# Design review: a minibinder for a possible outer membrane protein of Glaesserella parasuis

The target, a possible outer membrane protein from Glaesserella parasuis, or one domain of it: MPTYIHFKKSDEYYSIISKINIPLYNIVFNTGGKIQGKQFNMLNYQDIRNGKTYAKAEVKGTVIQYGKVVEPLKQEILTLPTFDLFSIAFQLSYYGVLPYNFQTTNGKKTLST

The starting binder, 87 residues long: MFFFSFSFDGDPPNNLEIVAAVLPTLLQKMTQMIKAAIKKKKKKKKKKDDEELDLLLADIEDEIDDIIMEMQLELIKTMEKIIKKKK

A model of the two together, with the target as the first chain:
């Protein structure tokens, strides 16, 4: 089964959808965000497994909410630029740099660098 | 095998290789790691246990989460090396 990556950028906004098809276990990744100052800021990210959202991360104002959807989402003050796998790839593809300090997410957790 | 679709207003990315070759290669590696994890769990439970299969798939979810984070780190290291070589 082929892997799909669809990237759309219009003005300052972008979206990335990727589909991984494994027998009995399909995964769709959805990323959306805003490009500000040569930085692909992630605003929303979904990890969708077998047609149901499994985990997500959303930036709402000054906070980020994230976690598995079967559990109460965690909420933290957003202190660093945040990226998922796909926004990192396009950040480096377009601008060739990452912020000095940033965090990553897979929807379930965040990790600062 | 990978299919790509790009829609953008303005110039394409400066380093298309990162998203057109490096990222798909990592996604294929991730796919193979997930397939292997599922296959290994199925072999341990190949005697019939439909309700235990659901528990096995739930257990695989956490392993998949870890694999995704690992791919993020690998992507960063690989792309930084490629970008430094081109400067």
């Amino acid at each position: 089964m082929p892997t799909y990556i669809h990237f759309k950028k219009s003005d300052e906004y972008y979206s990335i959808i990727s589909k991984i098809n494994i027998p009995l276990y399909n995964i769709v990744f959805n990323t959306g965000g805003k490009i500000q100052g040569k930085q692909f800021n992630m605003l929303n990210y979904q990890d969708i497994r077998n047609g149901k959202t499994y985990a997500k991360a959303e930036v709402k104002g000054t906070v980020i909410q994230y976690g598995k959807v079967v559990e109460p989402l965690k909420q933290e003050i957003l202190t660093l630029p945040t990226f998922d796998l796909f926004s990192i790839a396009f950040q480096l593809s377009y601008y060739g740099v990452l912020p000095y300090n940033f965090q990553t997410t897979n929807g379930k957790k965040t990790l600062s660098t | 095998m990978f299919f790509f679709s790009f829609s953008f207003d303005g110039d394409p990315p400066n380093n298309l290789e990162i998203v057109a070759a490096v990222l798909p290669t990592l996604l294929q590696k991730m796919t193979q790691m997930i397939k292997a994890a599922i296959k290994k769990k199925k072999k341990k439970k190949k005697k019939k246990d439909d309700e235990e299969l659901d528990l096995l798939l739930a257990d695989i979810e956490d392993e998949i989460d870890d694999i995704i984070m690992e791919m993020q780190l690998e992507l960063i290291k690989t792309m930084e090396k490629i970008i430094k070589k081109k400067k």

The site has three parts. The binder's first strand pairs with a target strand edge around T3, I5 and F7. Its two helices cover a largely hydrophobic surface that includes target I22, F29, L85, F86, A89 and F90. Acidic residues on helix 2 meet a basic patch of target R49, K68 and K108, bordered by target Y25 and Y54.

All structures are computed, and outcomes come from calculated interface scores rather than experiment. Each step applies several edits to the incumbent, the best design so far, so single causes can only be inferred. Residues are the binder's unless marked as the target's.

## The strand edge and the neighbouring helices

Step 1, I18->N + I64->E + M71->W, is predicted to bind far more weakly than the start. On helix 1, N18 gives up the isoleucine's contact with target L92 and S93. On helix 2, E64 trades packing against target Y25 and R49 for a salt bridge to that arginine, and W71 finds no stable partner. The charge pair apparently cannot repay the lost nonpolar contact.

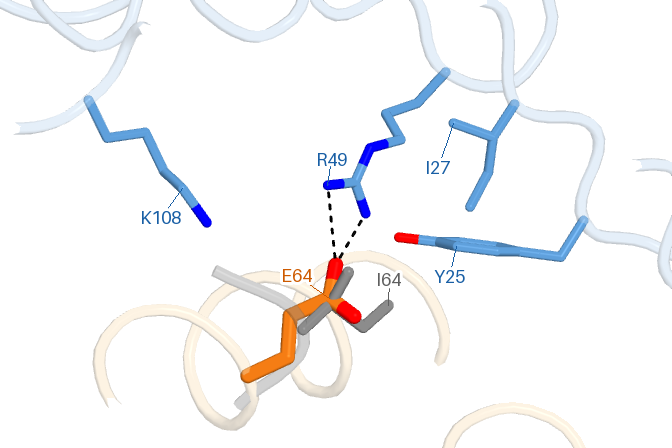
I64->E, with the old side chain gray, the new one orange, and target Y25, I27, R49 and K108 blue. Each close-up shows one of several predicted models, with close polar atoms joined by dashes; the description keeps to bonds found in a majority of the models.

Step 2, M1->V + F6->L + S7->Q, is predicted to be harmless but no improvement, and is not kept. L6 lies against target I5 instead of target F7 and F90, while Q7 extends the strand pairing and hydrogen-bonds to target Y4. Position 1 stays free. Gains along the strand may offset the missing ring.

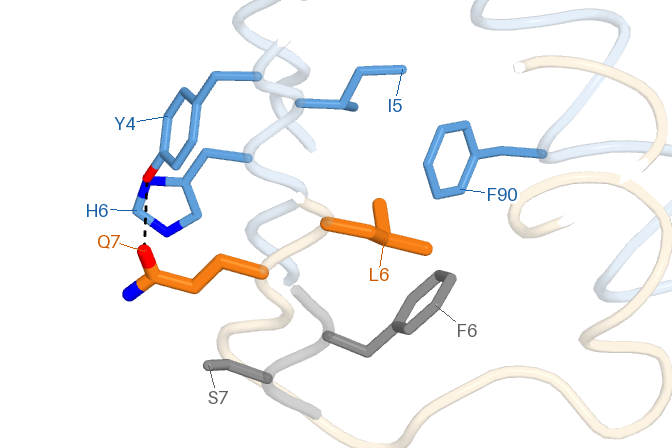
S7->Q and F6->L near target Y4, I5, H6 and F90, with the old binder overlaid on the new pose.

Step 3, F4->Y + P13->K + L23->H, underperforms in silico. The binder sits differently, with Y4 off target I5 and K13 making only a backbone hydrogen bond to target Y94. H23 loses the leucine's hold on target I5, F86 and A89, a greasy spot that probably suits a polar ring poorly.

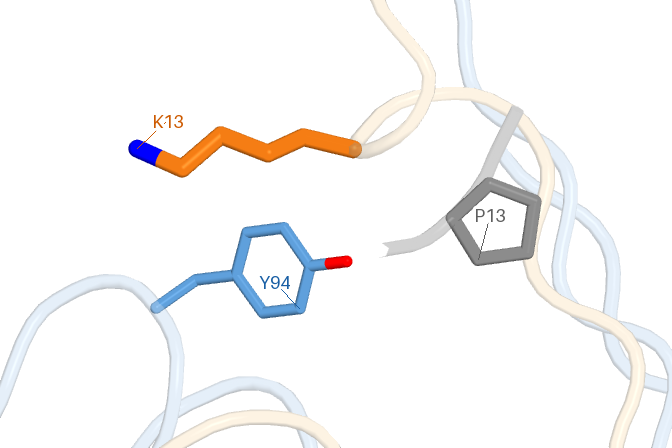
P13->K beside target Y94, with the old binder overlaid on the new pose.

Step 4, F4->L + S7->L + L23->V, is inferior by the score. Both strand leucines add contacts, but V23 only grazes target I5 and A89. Together with the histidine result, this suggests that position 23 needs reach as well as hydrophobicity.

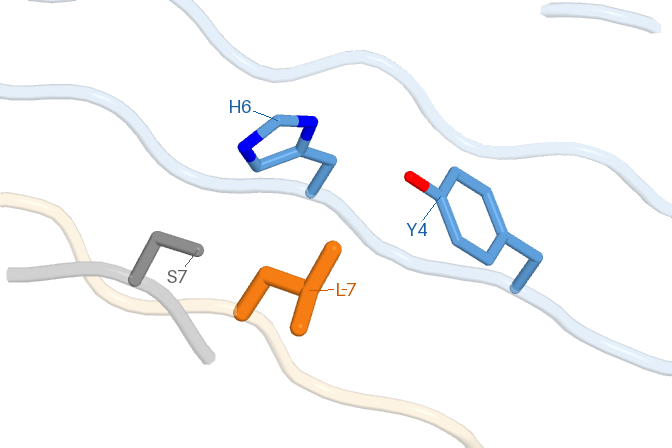
S7->L beside target Y4 and H6, with the old binder superimposed on the new pose.

Step 5, D9->Q + E61->V + L75->W, performs about like the incumbent in silico and is set aside. Loop residue Q9 adds backbone pairing with target F7, and V61 contacts target Y25 and R49 in place of target Y54. W75 loses the leucine's seat on target L85, I88 and A89, so gains and losses may cancel.

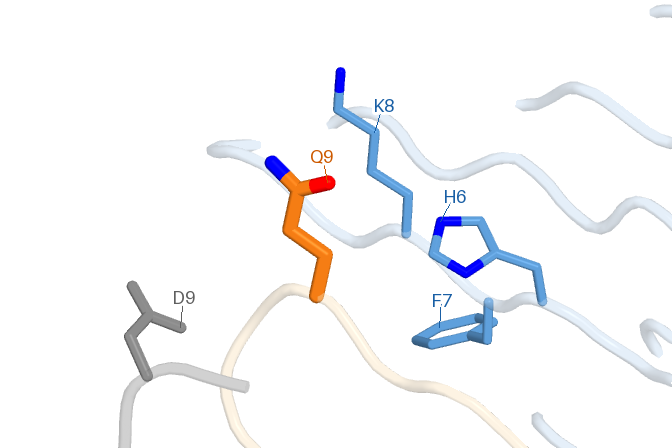
D9->Q near target H6, F7 and K8, with the old binder overlaid on the new pose.

## The helical faces

Step 6, I38->M + K42->I + M69->H, is predicted to be harmful. The helix 1 edits leave their contacts much as before. On helix 2, M69 lies along target N106, K109 and L111, whereas histidine merely brushes the last of these. Losing the long, flexible side chain is the likeliest cost.

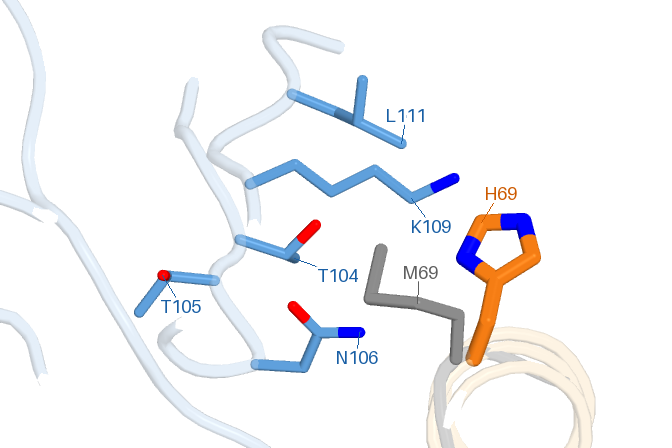
M69->H among target T104, T105, N106, K109 and L111.

Step 7, P13->S + L27->S + E61->N, leaves predicted binding about the same, so the start remains the incumbent. S27 loses the leucine's packing with target I5 and F86. New hydrogen bonds may compensate, from S13 to target S93 and from N61 to target Y25 and R49.

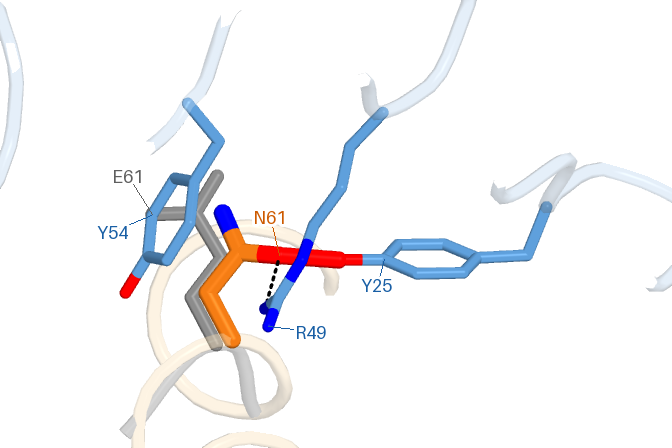
E61->N with target Y25, R49 and Y54.

Step 8, L27->Y + E61->M + M71->Y, is predicted to bind more weakly. Y27 keeps the leucine's partners and adds others, with a hydrogen bond to target S18, so wider contact is no guarantee of improvement. M61 moves from target Y54 to target I27 and R49, and Y71 loses a faint touch on target L85. The contacts offer no clear explanation.

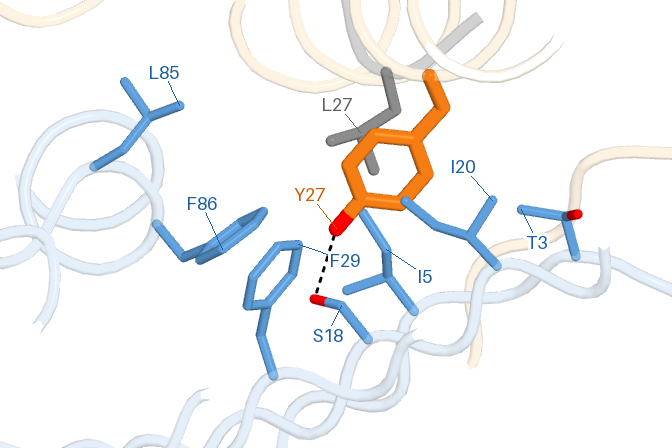
L27->Y amid target T3, I5, S18, I20 and F86.

Step 9, I68->Y + I83->L + K87->T, is roughly level by the score and is not carried forward. Y68 retains target F29 and N106 and adds hydrogen bonds to target Y45 and the backbone of target L85. These may only repay the cost of taking a hydroxyl out of water. L83 loosens from target G96, and position 87 stays unengaged.

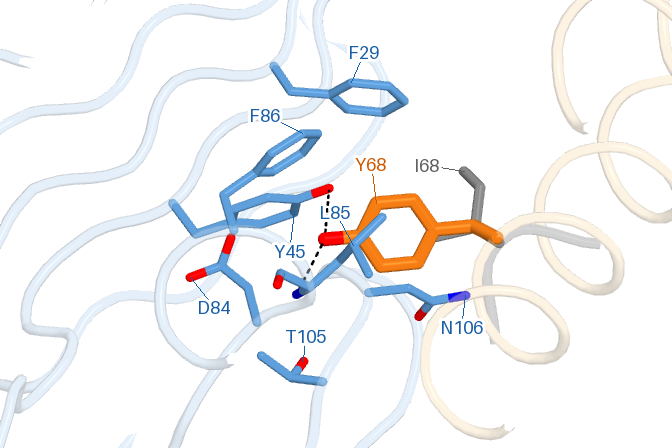
I68->Y with target F29, Y45, L85 and N106.

## The basic patch and its surroundings

Step 10, F3->M + F8->Y + D65->R, is predicted to be harmful. M3 preserves the strand contacts, and Y8 reaches target F7. On helix 2, however, D65 forms salt bridges with target R49 and K108 and a hydrogen bond with target Y54. Arginine forfeits these and puts positive charge beside target K108 and K109, making the charge reversal the probable cause.

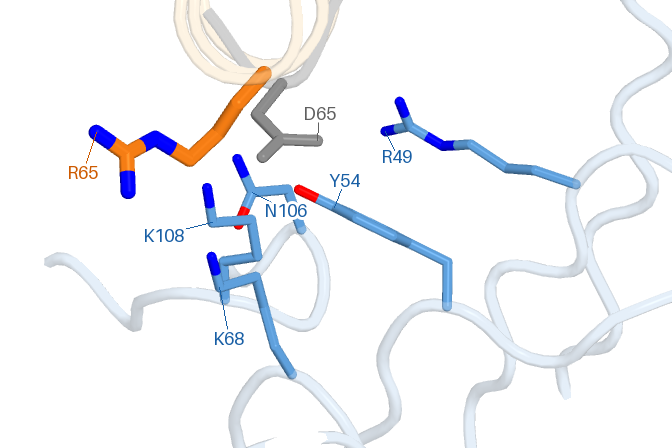
D65->R with target R49, Y54, K68, N106 and K108.

Step 11, D9->N + E61->Y + D65->E, underperforms the incumbent in silico. E65 keeps the salt bridge to target R49 but not the one to target K108, which suggests that length matters along with charge. N9 also loses backbone pairing with target K9. Broader packing by Y61, across target Y25, R49 and Y54, does not rescue the design.

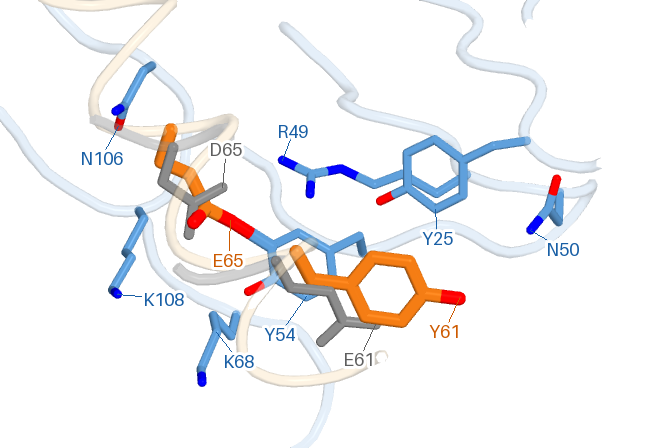
D65->E and E61->Y with target Y25, R49, Y54 and K108.

Step 12, F8->V + V19->A + I38->P, is far inferior by the score. V8 meets target F7, and A19 still touches target A89 and F90, but P38 loses target Y25. Proline lacks the backbone NH that a helix needs and may distort helix 1, although the smaller side chain at 19 could contribute.

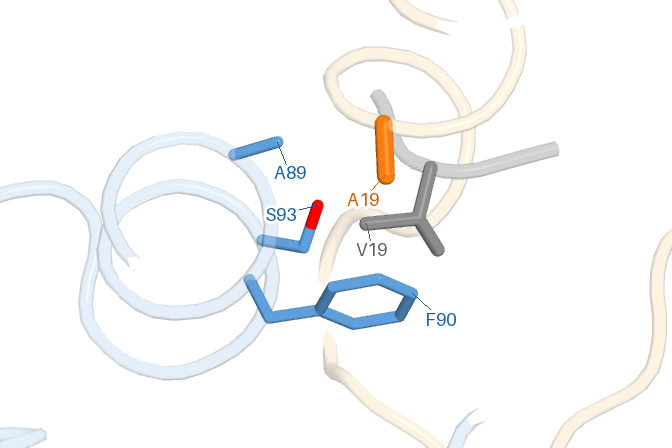
V19->A beside target A89, F90 and S93.

Step 13, M1->Q + P12->F + I64->T, is predicted to bind more tightly and becomes the incumbent. Q1 and F12 only skim the target. T64 keeps the isoleucine's packing against target R49 and now hydrogen-bonds to target Y25, which also gains contact with binder I60. A compact polar residue seems to fit here better than the long, charged glutamate of step 1, though its effect is not isolated.

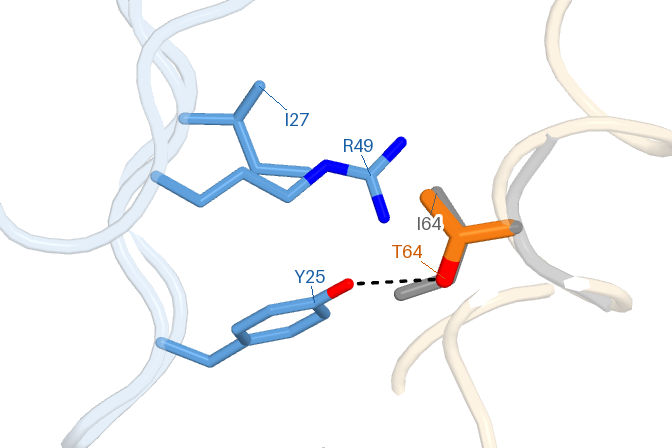
I64->T with target Y25, I27 and R49.

Step 14, S5->Y + P13->S + E61->D, outperforms that new incumbent in silico, and all three edits are kept. Where E61 only rests against target Y54, D61 adds a hydrogen bond to target Y25, plus a salt bridge and a backbone hydrogen bond to target R49. The shorter acid plausibly places its carboxylate better. Y5 maintains the strand pairing, while S13 leaves the target and L16 settles onto target F7 and F90, a rearrangement that may also help.

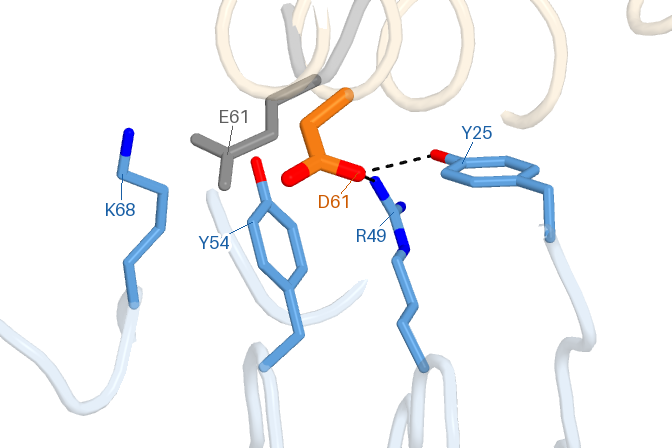
E61->D with target Y25, R49, Y54 and K68.

Step 15, I18->V + D61->T + I68->A, is predicted to bind more weakly. T61 still hydrogen-bonds to target Y25 but cannot form the salt bridge, and neighbouring D62 loses its bridges to target K68 and K108. A68 no longer reaches target N106, and V18 drops a marginal contact. Poorer charge pairing and thinner packing are both plausible causes.

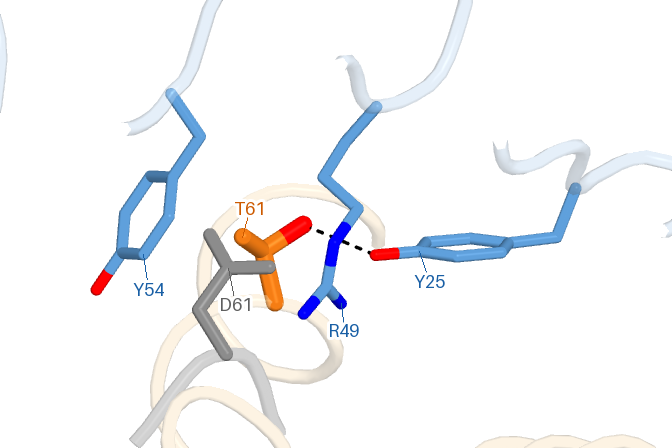
D61->T with target Y25, R49 and Y54.

## The margins of the interface

Step 16, Y5->Q + S7->I + N15->L, is inferior to the incumbent by the score. Q5 and I7 extend the backbone pairing, I7 lies against target Y4 and H6, and L15 on helix 1 retains the asparagine's contacts with target S93 and Y94. These contacts do not account for the decline.

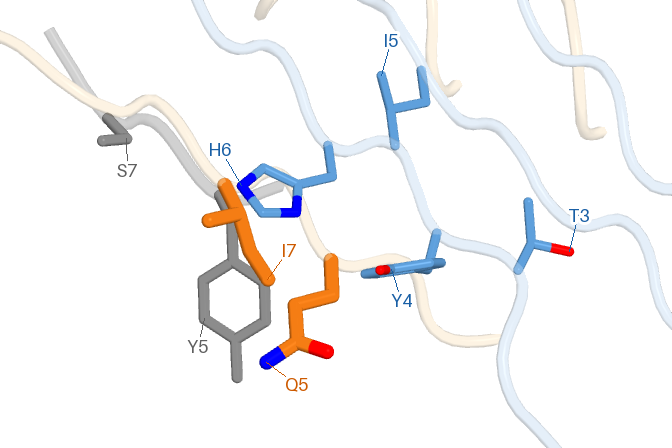
S7->I and Y5->Q along target T3, Y4, I5 and H6, with the old binder overlaid on the new pose.

Step 17, Y5->V + N15->L + M79->Q, is predicted to be harmful. V5 loses backbone pairing with target I5, and L15 slips off target Y94. Near the end of helix 2, Q79 leaves target A89 and S93 and hydrogen-bonds to the backbone of target L98. L16 and V19 also lose hydrophobic contacts, so the cost may be spread across the interface.

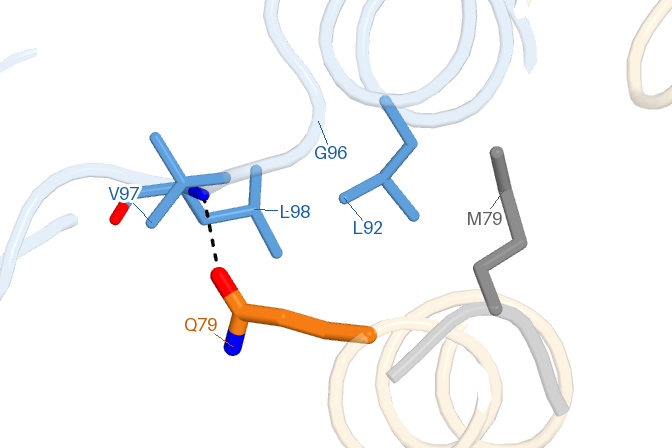
M79->Q near target L92, G96, V97 and L98, with the old binder superimposed on the new pose.

Step 18, I60->L + D61->W + I76->W, underperforms in silico. L60 keeps contact with target Y25. W61 rests against target R49 and Y54 but lacks the aspartate's salt bridge and side-chain hydrogen bond, while W76 exchanges target I88 for target F102. Bulk appears a poor substitute for the polar contacts of D61.

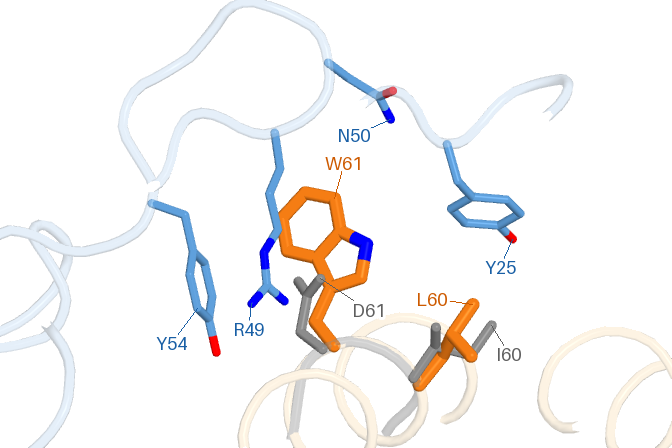
D61->W and I60->L with target Y25, R49, N50 and Y54.

## The whole interface

The best design is the product of step 14, carrying M1->Q + S5->Y + P12->F + P13->S + E61->D + I64->T. It is predicted to bind more tightly than the start, and its interface is modelled with confidence.

Its sequence: QFFFYFSFDGDFSNNLEIVAAVLPTLLQKMTQMIKAAIKKKKKKKKKKDDEELDLLLADIDDETDDIIMEMQLELIKTMEKIIKKKK

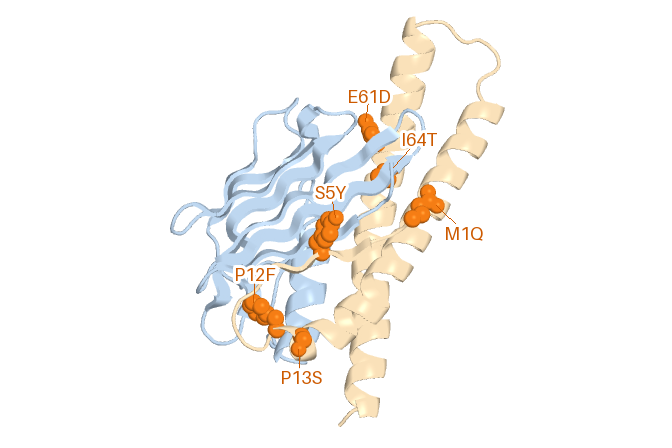
The final complex, with the target pale blue, the binder pale orange and side chains that differ from the start as orange spheres.

The predictions favor short acids facing the target's basic patch: D61 toward target R49 and Y25, D62 toward target K68 and K108, and D65 between target R49 and K108. A small hydrogen-bonding residue, T64, sits beside them. Over the hydrophobic surface they favor nonpolar side chains with enough reach, notably L23 and M69, supported by L16, V19, I68, I76 and M79. The strand holds largely through its backbone and accepts some side-chain variation, although both designs that replace Y5 and N15 fare worse.

They disfavor a positive charge or a longer acid at 65, removing the aspartate at 61, a polar or shortened residue at 23, large aromatics at 71 and proline at 38 within helix 1. Each of these preferences is inferred from edits made in combination.